# Mutating a nanobody against a short-chain dehydrogenase

The target, a short-chain dehydrogenase from Alphaproteobacteria: MAGRLAGKVALVTGAAQGIGAGIARAMAAEGARVVAADRNVAGCETLADEIGVEALALDVTSEDDWAAAAGHIAASHGSLSILVNNAGVELVKPMTEHSLADWRGLMAVNVDGLFLGCRTMQPLLAASGAASVVNISSIAGLVGYPDQLAYNTSKGAVRHMTKSLAIEWASHALPIRCNSIHPGCIRTPMLEMAVEGWVREGSIPADDPWAAVASLCPLNAVGSPEDIGMGAVYLGSDEARFVTGIELVIDGGWVAR

The starting binder, a nanobody (VHH): QLQLVESGGGLVQPGGSLRLSCEASGFDFDENYAAWYRQAPGKQRELVAFITRGGKTVYADSVKGRFTISRDNAKNTVYLQMNSLRPEDTAIYYCAKNEDEDTILGNLYWGKGTPVTVSS

Backbone model:
């Protein structure tokens, strides 16, 4: 059999670019029927044209959007095998410059969005008979970094929600596993913008800044969305049938030290 | 007493139209998601159309462009307008709503069904 996810239906949020797009590609390559969802649906439509995934507009903070997504999956596929909660936003500034509005806005996407997705999709996940929820946290959900307090807090919450859901679903005899992935430095549009800023500030050399960033990682490389995608494929597959409640760290050794 | 009462089914020729109604009592549709399902002889019940509390609509691929779900909250009624009917649309059509206002497509309350036959 060519596909590790053959016969599975997957919903990936934040799929228009970056890690979400990488996960969508990796899962489609393994035979999943992928619904690529984002509030920016144009990027999902580009993926649909390129690799044959479905595109869906979805603001993860909207209960009504989640309801419509559940209706679509029920009507088109009948059940949901894999939910990847990847949609997220960053906030980089000193703690004293976080407004309460900034804080709440970030939490609405990174935490509430995950909660709404899990609550809304639970009946469809259960209907599959063997479902997997994959929550994209960060190494910032494991260790502290300066100037991103709201983001770090939100990714710690994702980590803990993952464990709580894994145990609750098991205790209710629901066939749903739940795990988190913790990416390190992954080359995405978000990281590219950050690197440009660091060059402007003189924090890293203008001469080959990606080599400088890579040298900070024990494996001497910056990860790709595909590196995260392969972790999501494993956790979504039946190969991981005894894996629930874990943190899968994919960071080139960053937090091991 | 919760009730969902479907009406408007019947015999129609291919290419014809029908409008199904589902009147609710004992609860308000404006606080609920609503759906139409159908069950053809010898087949499992399948989702046909779904409408969210915010009015977003979703359709099975087999009926897209031909069927329209809508609701009138003042009359506490959900509708299914069925156009360009085909023999494969023959089924008993059921109105459904979510048991728990926050649970989507989990436990459902069902109507009794209204039969639709598309035949020459």
């Amino acid at each position: 059999m060519a596909g590790r996810l053959a016969g599975k239906v997957a919903l990936v949020t934040g799929a228009a670019q970056g890690i979400g797009a990488g996960i969508a590609r990796a899962m489609a390559a393994e035979g999943a029927r992928v619904v690529a969802a984002d509030r920016n649906v144009a990027g999902c439509e580009t993926l649909a044209d390129e690799i044959g995934v479905e595109a869906l507009a979805l603001d993860v903070t909207s209960e009504d959007d989640w309801a419509a997504a559940a209706g679509h999956i029920a009507a088109s596929h009948g059940s949901l095998s894999i939910l990847v909660n990847n949609a997220g936003v960053e906030l980089v500034k000193p703690m004293t410059e976080h407004s309460l509005a900034d804080w709440r806005g970030l939490m609405a996407v990174n935490v509430d969005g995950l909660f709404l997705g899990c609550r809304t999709m639970q009946p469809l996940l259960a209907a599959s008979g063997a479902a997997s929820v994959v929550n994209i946290s960060s190494i910032a959900g494991l260790v502290g970094y300066p100037d991103q307090l709201a983001y770090n807090t939100s990714k710690g919450a994702v980590r803990h929600m993952t464990k709580s859901l894994a145990i609750e679903w098991a205790s209710h005899a629901l066939p749903i596993r739940c795990n988190s992935i913790h990416p390190g430095c992954i080359r995405t549009p978000m990281l590219e913008m950050a690197v440009e800023g660091w060059v402007r500030e003189g924090s890293i050399p203008a001469d080959d800044p990606w080599a400088a960033v890579a040298s900070l990682c024990p494996l001497n490389a910056v990860g790709s969305p595909e590196d995260i995608g392969m972790g999501a494929v494993y956790l979504g597959s039946d190969e991981a049938r005894f894996v629930t409640g874990i943190e899968l760290v994919i960071d080139g050794g960053w937090v091991a030290r | 007493q919760l009730q969902l009462v479907e009406s408007g089914g019947g015999l129609v020729q291919p290419g014809g139209s029908l409008r199904l109604s589902c009147e609710a009592s004992g609860f308000d549709f404006d606080e609920n998601y609503a759906a139409w399902y159908r069950q053809a002889p010898g087949k499992q019940r399948e989702l046909v159309a779904f409408i969210t509390r915010g009015g977003k609509t979703v359709y099975a691929d087999s009926v897209k462009g031909r069927f329209t779900i809508s609701r009138d909250n003042a009359k506490n009624t959900v509708y299914l307008q069925m156009n360009s009917l085909r023999p494969e649309d023959t089924a008993i059509y059921y109105c459904a709503k979510n048991e728990d206002e926050d649970t989507i497509l989990g436990n459902l309350y069902w109507g009794k069904g209204t039969p639709v036959t598309v035949s020459s």

Numbering is sequential along each chain and follows no antibody scheme. The site is helical. At its center, the target's Ala67, Ala68, Ala70, Gly71, Ala74 and Ala75 form a patch of very small residues next to His72. Acidic Glu63, Asp64 and Asp65 sit at one end, while Arg119, Thr120 and Pro123 lie alongside.

The nanobody's CDR2 covers the acidic end and much of the center, with framework Leu47 and CDR1 Tyr33 adding contacts, and CDR3 reaches across to the target's Arg119 and Pro123. All structures and binding effects here are computed rather than measured, so they may be mistaken.

## Design 1: I104P and G106A

In CDR3, Ile104 rests on the target's Ala67, Ala70 and Thr120, while Gly106 grazes Pro123. With both mutated, predicted affinity increases, making this the best design so far.

Pro104 keeps the Ala67 and Thr120 contacts, and Ala106 now sits against Pro123. Both mutations restrict backbone freedom and may steady the loop, though their contributions cannot be separated.

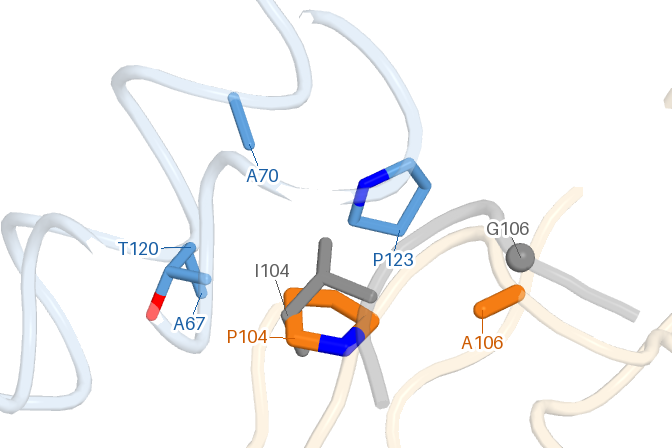
I104P and G106A, with old side chains in gray, new ones in orange, and target Ala67, Ala70, Thr120 and Pro123 in blue. Each close-up shows one of several predicted models, with close polar atoms joined by dashes; the text follows the consensus of the predictions, so the two can differ.

## Design 2: F50L

Phe50 in CDR2 lies over the target's Ala67 and Gly71. The modelled interaction gets weaker with leucine, so phenylalanine stays.

Leu50 hardly reaches either residue. Elsewhere, binder Leu47 picks up Gly71 and Asp102 gains a backbone hydrogen bond to target Arg119, while Ala106 loses its packing against Pro123. Glycine has no side chain to offer, so covering it from here probably takes something as large as the ring.

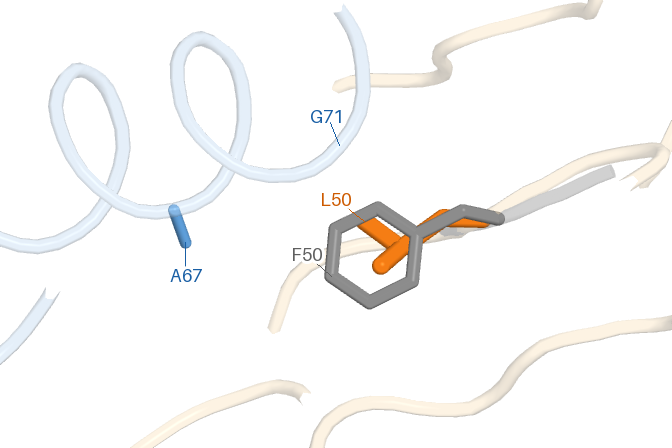
F50L beside target Ala67 and Gly71.

## Design 3: R53K

Arg53 in CDR2 forms a salt bridge with the target's Glu63. Lysine leaves predicted affinity about the same and is not adopted.

Lys53 keeps the charge but loses the bridge, only brushing target Asp64. That suggests the bridge contributes little.

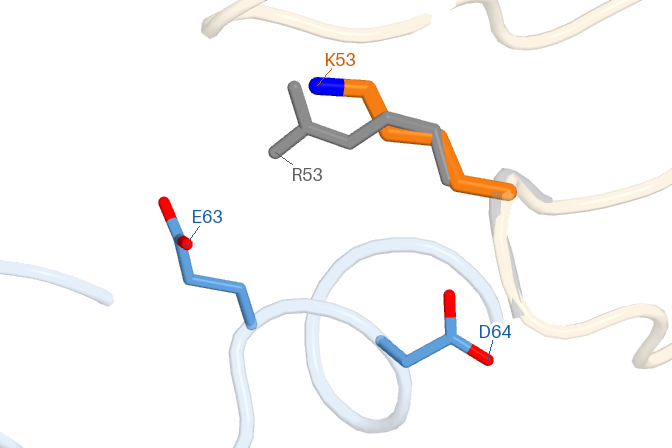
R53K with target Glu63 and Asp64.

## Design 4: V58F and Y59F

Val58 in CDR2 nestles against the target's Ala68, Gly71 and His72, and Tyr59 just reaches Ala75. The pair of mutations is computed to be strongly unfavorable and is dropped.

The nanobody can no longer be placed reliably, so there are no new contacts to read. A ring may be too bulky for the space valine fills, but this design alone cannot assign the cause.

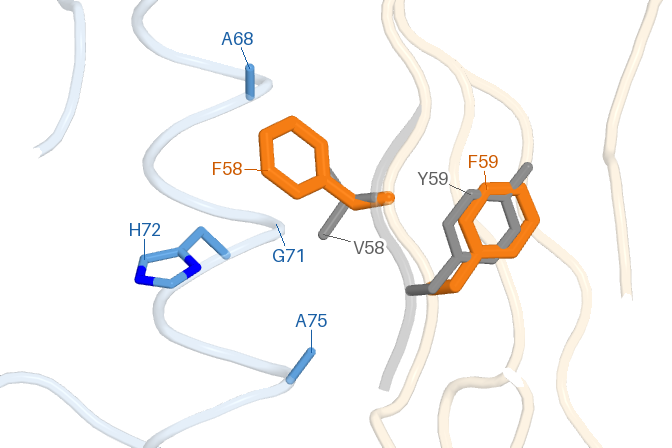
V58F and Y59F with target Ala68, Gly71, His72 and Ala75.

## Design 5: P104D and L105F

Back in CDR3, Pro104 contacts the target's Ala67 and Thr120, and Leu105 contacts Ala70. Predicted affinity decreases sharply, and neither mutation is kept.

Phe105 spreads over Ala70, Gly71 and Ala74, but Asp104 gives up proline's contacts and only skims target Pro123. Binder Thr103 and Ala106 lose their hold on Pro123, and Asp102 is no longer near target Glu63. The loop seems to shift, perhaps because a carboxylate is poorly suited to proline's largely nonpolar seat.

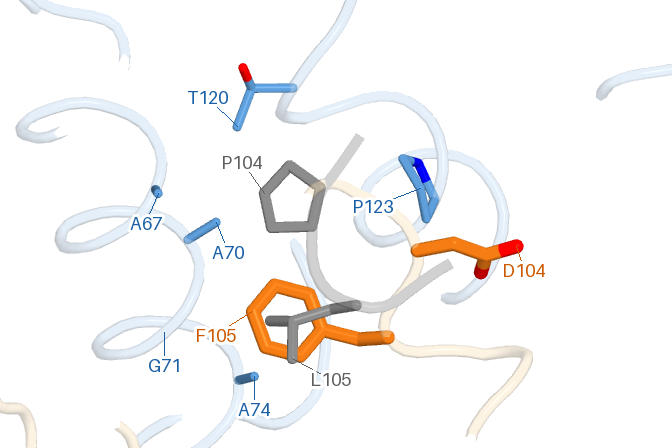
P104D and L105F with target Ala67, Ala70, Gly71, Ala74, Thr120 and Pro123.

## Design 6: Y59F

Binder Tyr59, with its glancing contact to target Ala75, now loses its hydroxyl as a single mutation. The modelled interaction is essentially unchanged, and tyrosine remains.

Phe59 meets Ala75 just as lightly. This points to V58F as the likely source of the loss in design 4.

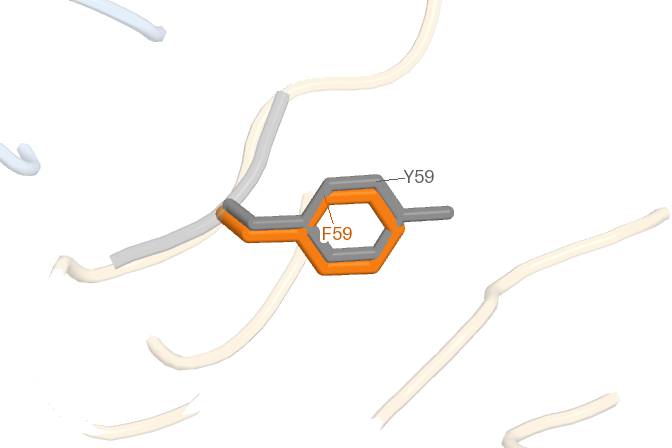
Y59F, with no target residue near enough to be drawn.

## Design 7: T52Q and L105F

Thr52 in CDR2 hydrogen-bonds to the target's Asp64 and fits against Asp64, Ala67 and Ala68, while Leu105 touches Ala70. Together the mutations make the modelled interaction much weaker, and both are discarded.

No dependable binding arrangement emerges. Glutamine may be too long to reproduce threonine's close hydrogen bond, although L105F, also present in design 5, cannot be excluded on this evidence.

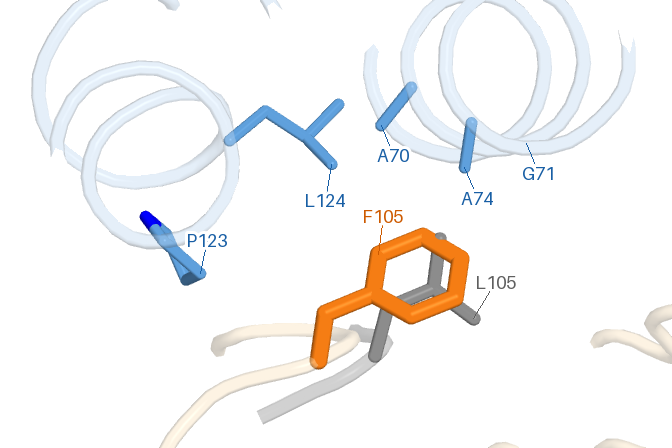
L105F with target Ala70, Gly71, Ala74, Pro123 and Leu124.

## Design 8: T103Q

Thr103 in CDR3 leans on the target's Pro123. Glutamine is computed to be roughly neutral, so threonine is retained.

Gln103 contacts both Pro123 and Arg119 and hydrogen-bonds to the Arg119 backbone, while binder Asp102 gains a salt bridge to that arginine. The added contacts do not explain the flat result; the cost of ordering and desolvating polar groups may offset them.

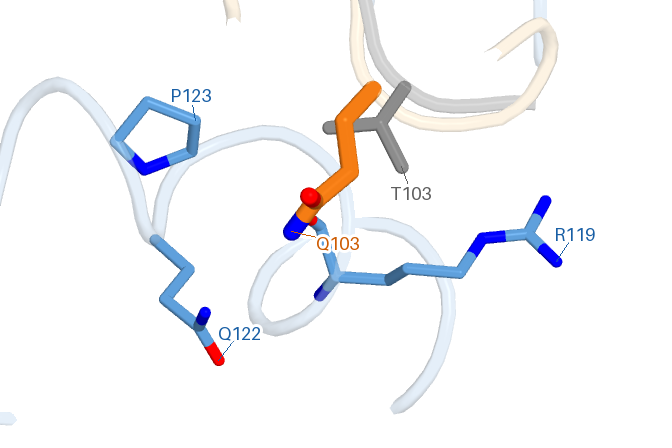
T103Q with target Arg119, Gln122 and Pro123.

## Design 9: D102N and L105F

Binder Asp102 lies against the target's Arg119 but also near the like-charged Glu63, and Leu105 rests on Ala70. Predicted affinity increases when both are replaced, and this becomes the best design so far.

Asn102 keeps the Arg119 contact without the charge repulsion. Phe105 covers Ala70, Gly71 and Ala74, though binder Ala106 loosens from Pro123. Charge relief, broader packing or both could be responsible. Phe105 is evidently acceptable in this setting, which shifts suspicion in designs 5 and 7 toward P104D and T52Q.

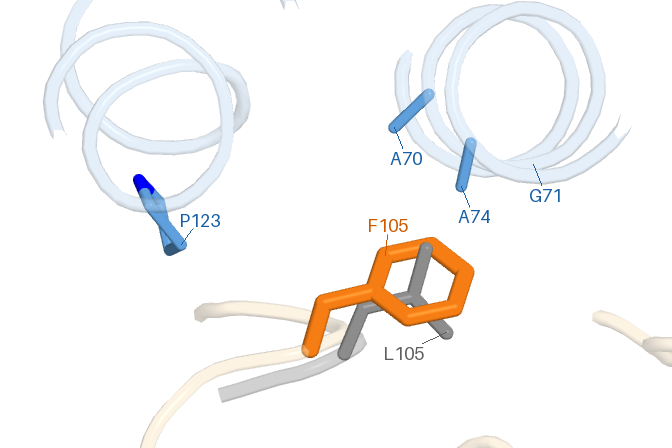
L105F with target Ala70, Gly71, Ala74 and Pro123.

## Design 10: R53K

With Asn102 and Phe105 in place, binder Arg53 still pairs with the target's Glu63. Once again lysine makes no appreciable difference to predicted affinity, and arginine stays.

Lys53 trades the bridge for a faint contact with target Asp64, so the bridge looks dispensable in both backgrounds.

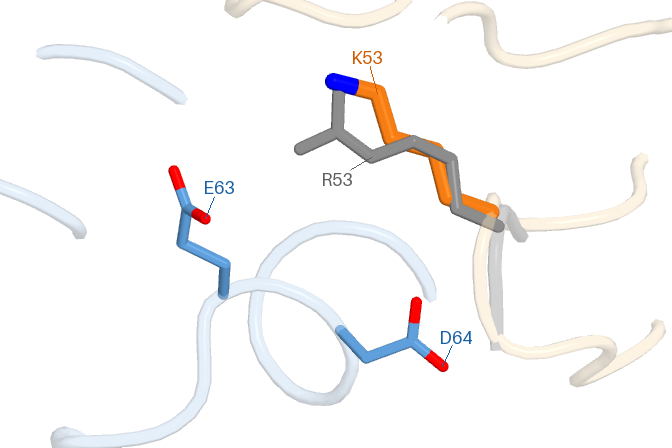
R53K beside target Glu63 and Asp64.

## Design 11: A106Y

In the best design so far, Ala106 only grazes the target's Pro123. The modelled interaction holds about steady with tyrosine, which is not carried forward.

Tyr106 does settle against Pro123. This edge of the site apparently has room for a ring but offers little in return.

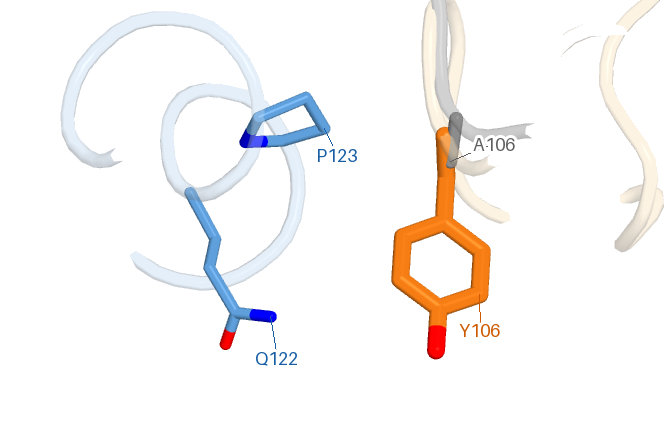
A106Y with target Gln122 and Pro123.

## Design 12: N102S and F105Q

Binder Asn102 contacts the target's Arg119, and Phe105 spans Ala70, Gly71 and Ala74. Replacing them is computed to be highly unfavorable, so both residues stay.

Ser102 still meets Arg119, but Gln105 retains only Ala74. Binder Leu47 loses Ala74, while Thr52 gains packing against target Asp64. The likeliest cause is the exchange of a broad hydrophobic face for a polar amide over the alanine patch, although N102S may contribute.

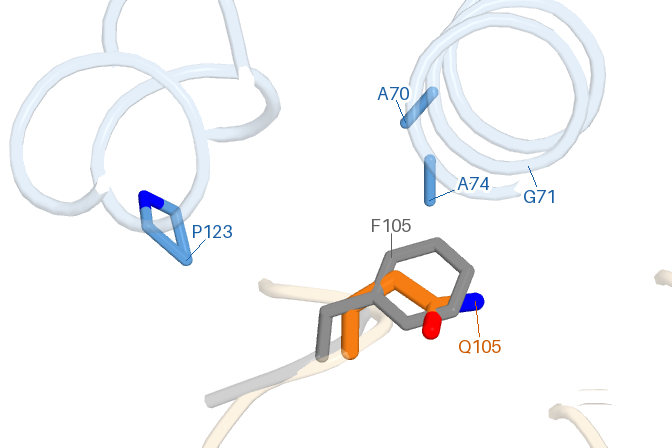
F105Q with target Ala70, Gly71, Ala74 and Pro123.

## Design 13: Y33N

Tyr33 in CDR1 presses on the target's Ala67. With asparagine the modelled interaction gets stronger, giving a new best design so far.

Asn33 itself scarcely touches Asp64 and Ala67, and the gains appear elsewhere. Binder Thr52 closes against Asp64, Asn102 hydrogen-bonds to Arg119 and Ala106 returns to Pro123, although Pro104 loses Ala67. Removing the bulky ring may let the neighboring loops seat more closely.

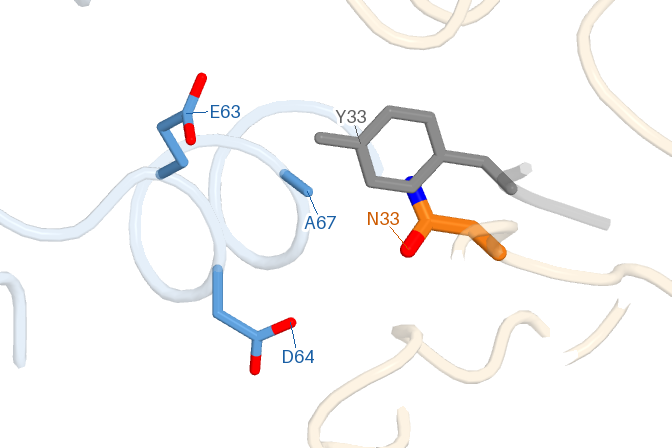
Y33N with target Glu63, Asp64 and Ala67.

## Design 14: F50Q and T52Y

Binder Phe50 covers the target's Gly71, while Thr52 hydrogen-bonds to Asp64 and also touches Ala67 and Ala68. Predicted affinity decreases steeply with the two mutations, and they are set aside.

The modelled complex is too uncertain to give contacts. Losing the ring at 50 and crowding position 52 would both fit the earlier results, but neither effect is isolated here.

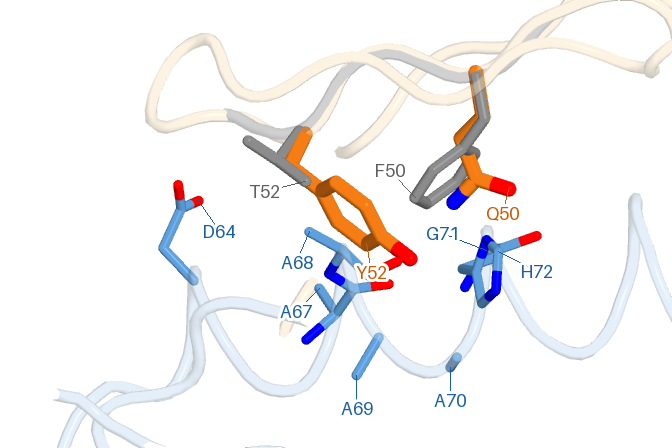
F50Q and T52Y laid onto the earlier design's pose, with target Asp64 and Ala67 through His72.

## The final design: Y33N, D102N, I104P, L105F and G106A

Design 13 is the best overall. Its predicted affinity is far higher than that of the starting nanobody, and its interface is modelled with confidence.

Its sequence: QLQLVESGGGLVQPGGSLRLSCEASGFDFDENNAAWYRQAPGKQRELVAFITRGGKTVYADSVKGRFTISRDNAKNTVYLQMNSLRPEDTAIYYCAKNEDENTPFANLYWGKGTPVTVSS

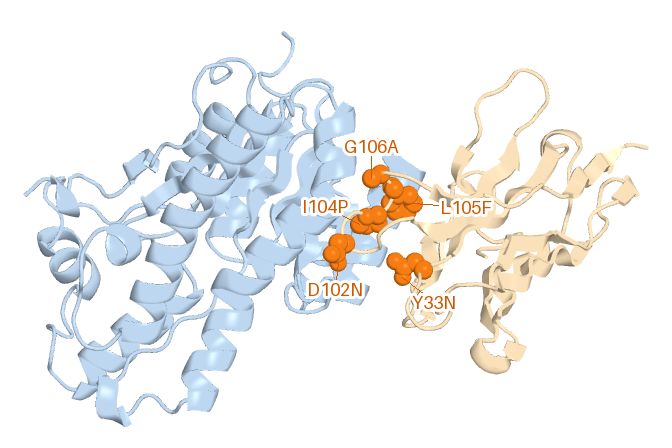
The whole final complex, with the target in pale blue, the binder in pale orange and side chains that differ from the start as orange spheres.

## What this target wants from a binder

The predictions favor hydrophobic cover for the target's alanine and glycine patch. The binder supplies rings at Phe50 and Phe105, a compact Val58, and Leu47 over target Ala74 and Ala75. At the acidic end, binder Thr52 and the Gly54 backbone hydrogen-bond to Asp64, and Lys56 pairs with Asp65. Positions 47, 54 and 56 are never varied, so their roles rest on contacts alone.

In CDR3, the favored combination is a neutral Asn102 against target Arg119, Pro104 on Thr120, and Thr103 and Ala106 on Pro123, though the retained mutations here arrive in pairs. In CDR1, the smaller asparagine is preferred to tyrosine at 33.

The predictions argue against shrinking Phe50 to leucine. Less directly, through paired mutations, they discourage larger side chains at binder positions 52 and 58, an acid at 104 and a polar residue at 105. Positions 53, 59, 103 and 106 tolerate the single substitutions tried, and the extra contacts made by Gln103 and Tyr106 bring no clear gain in predicted affinity.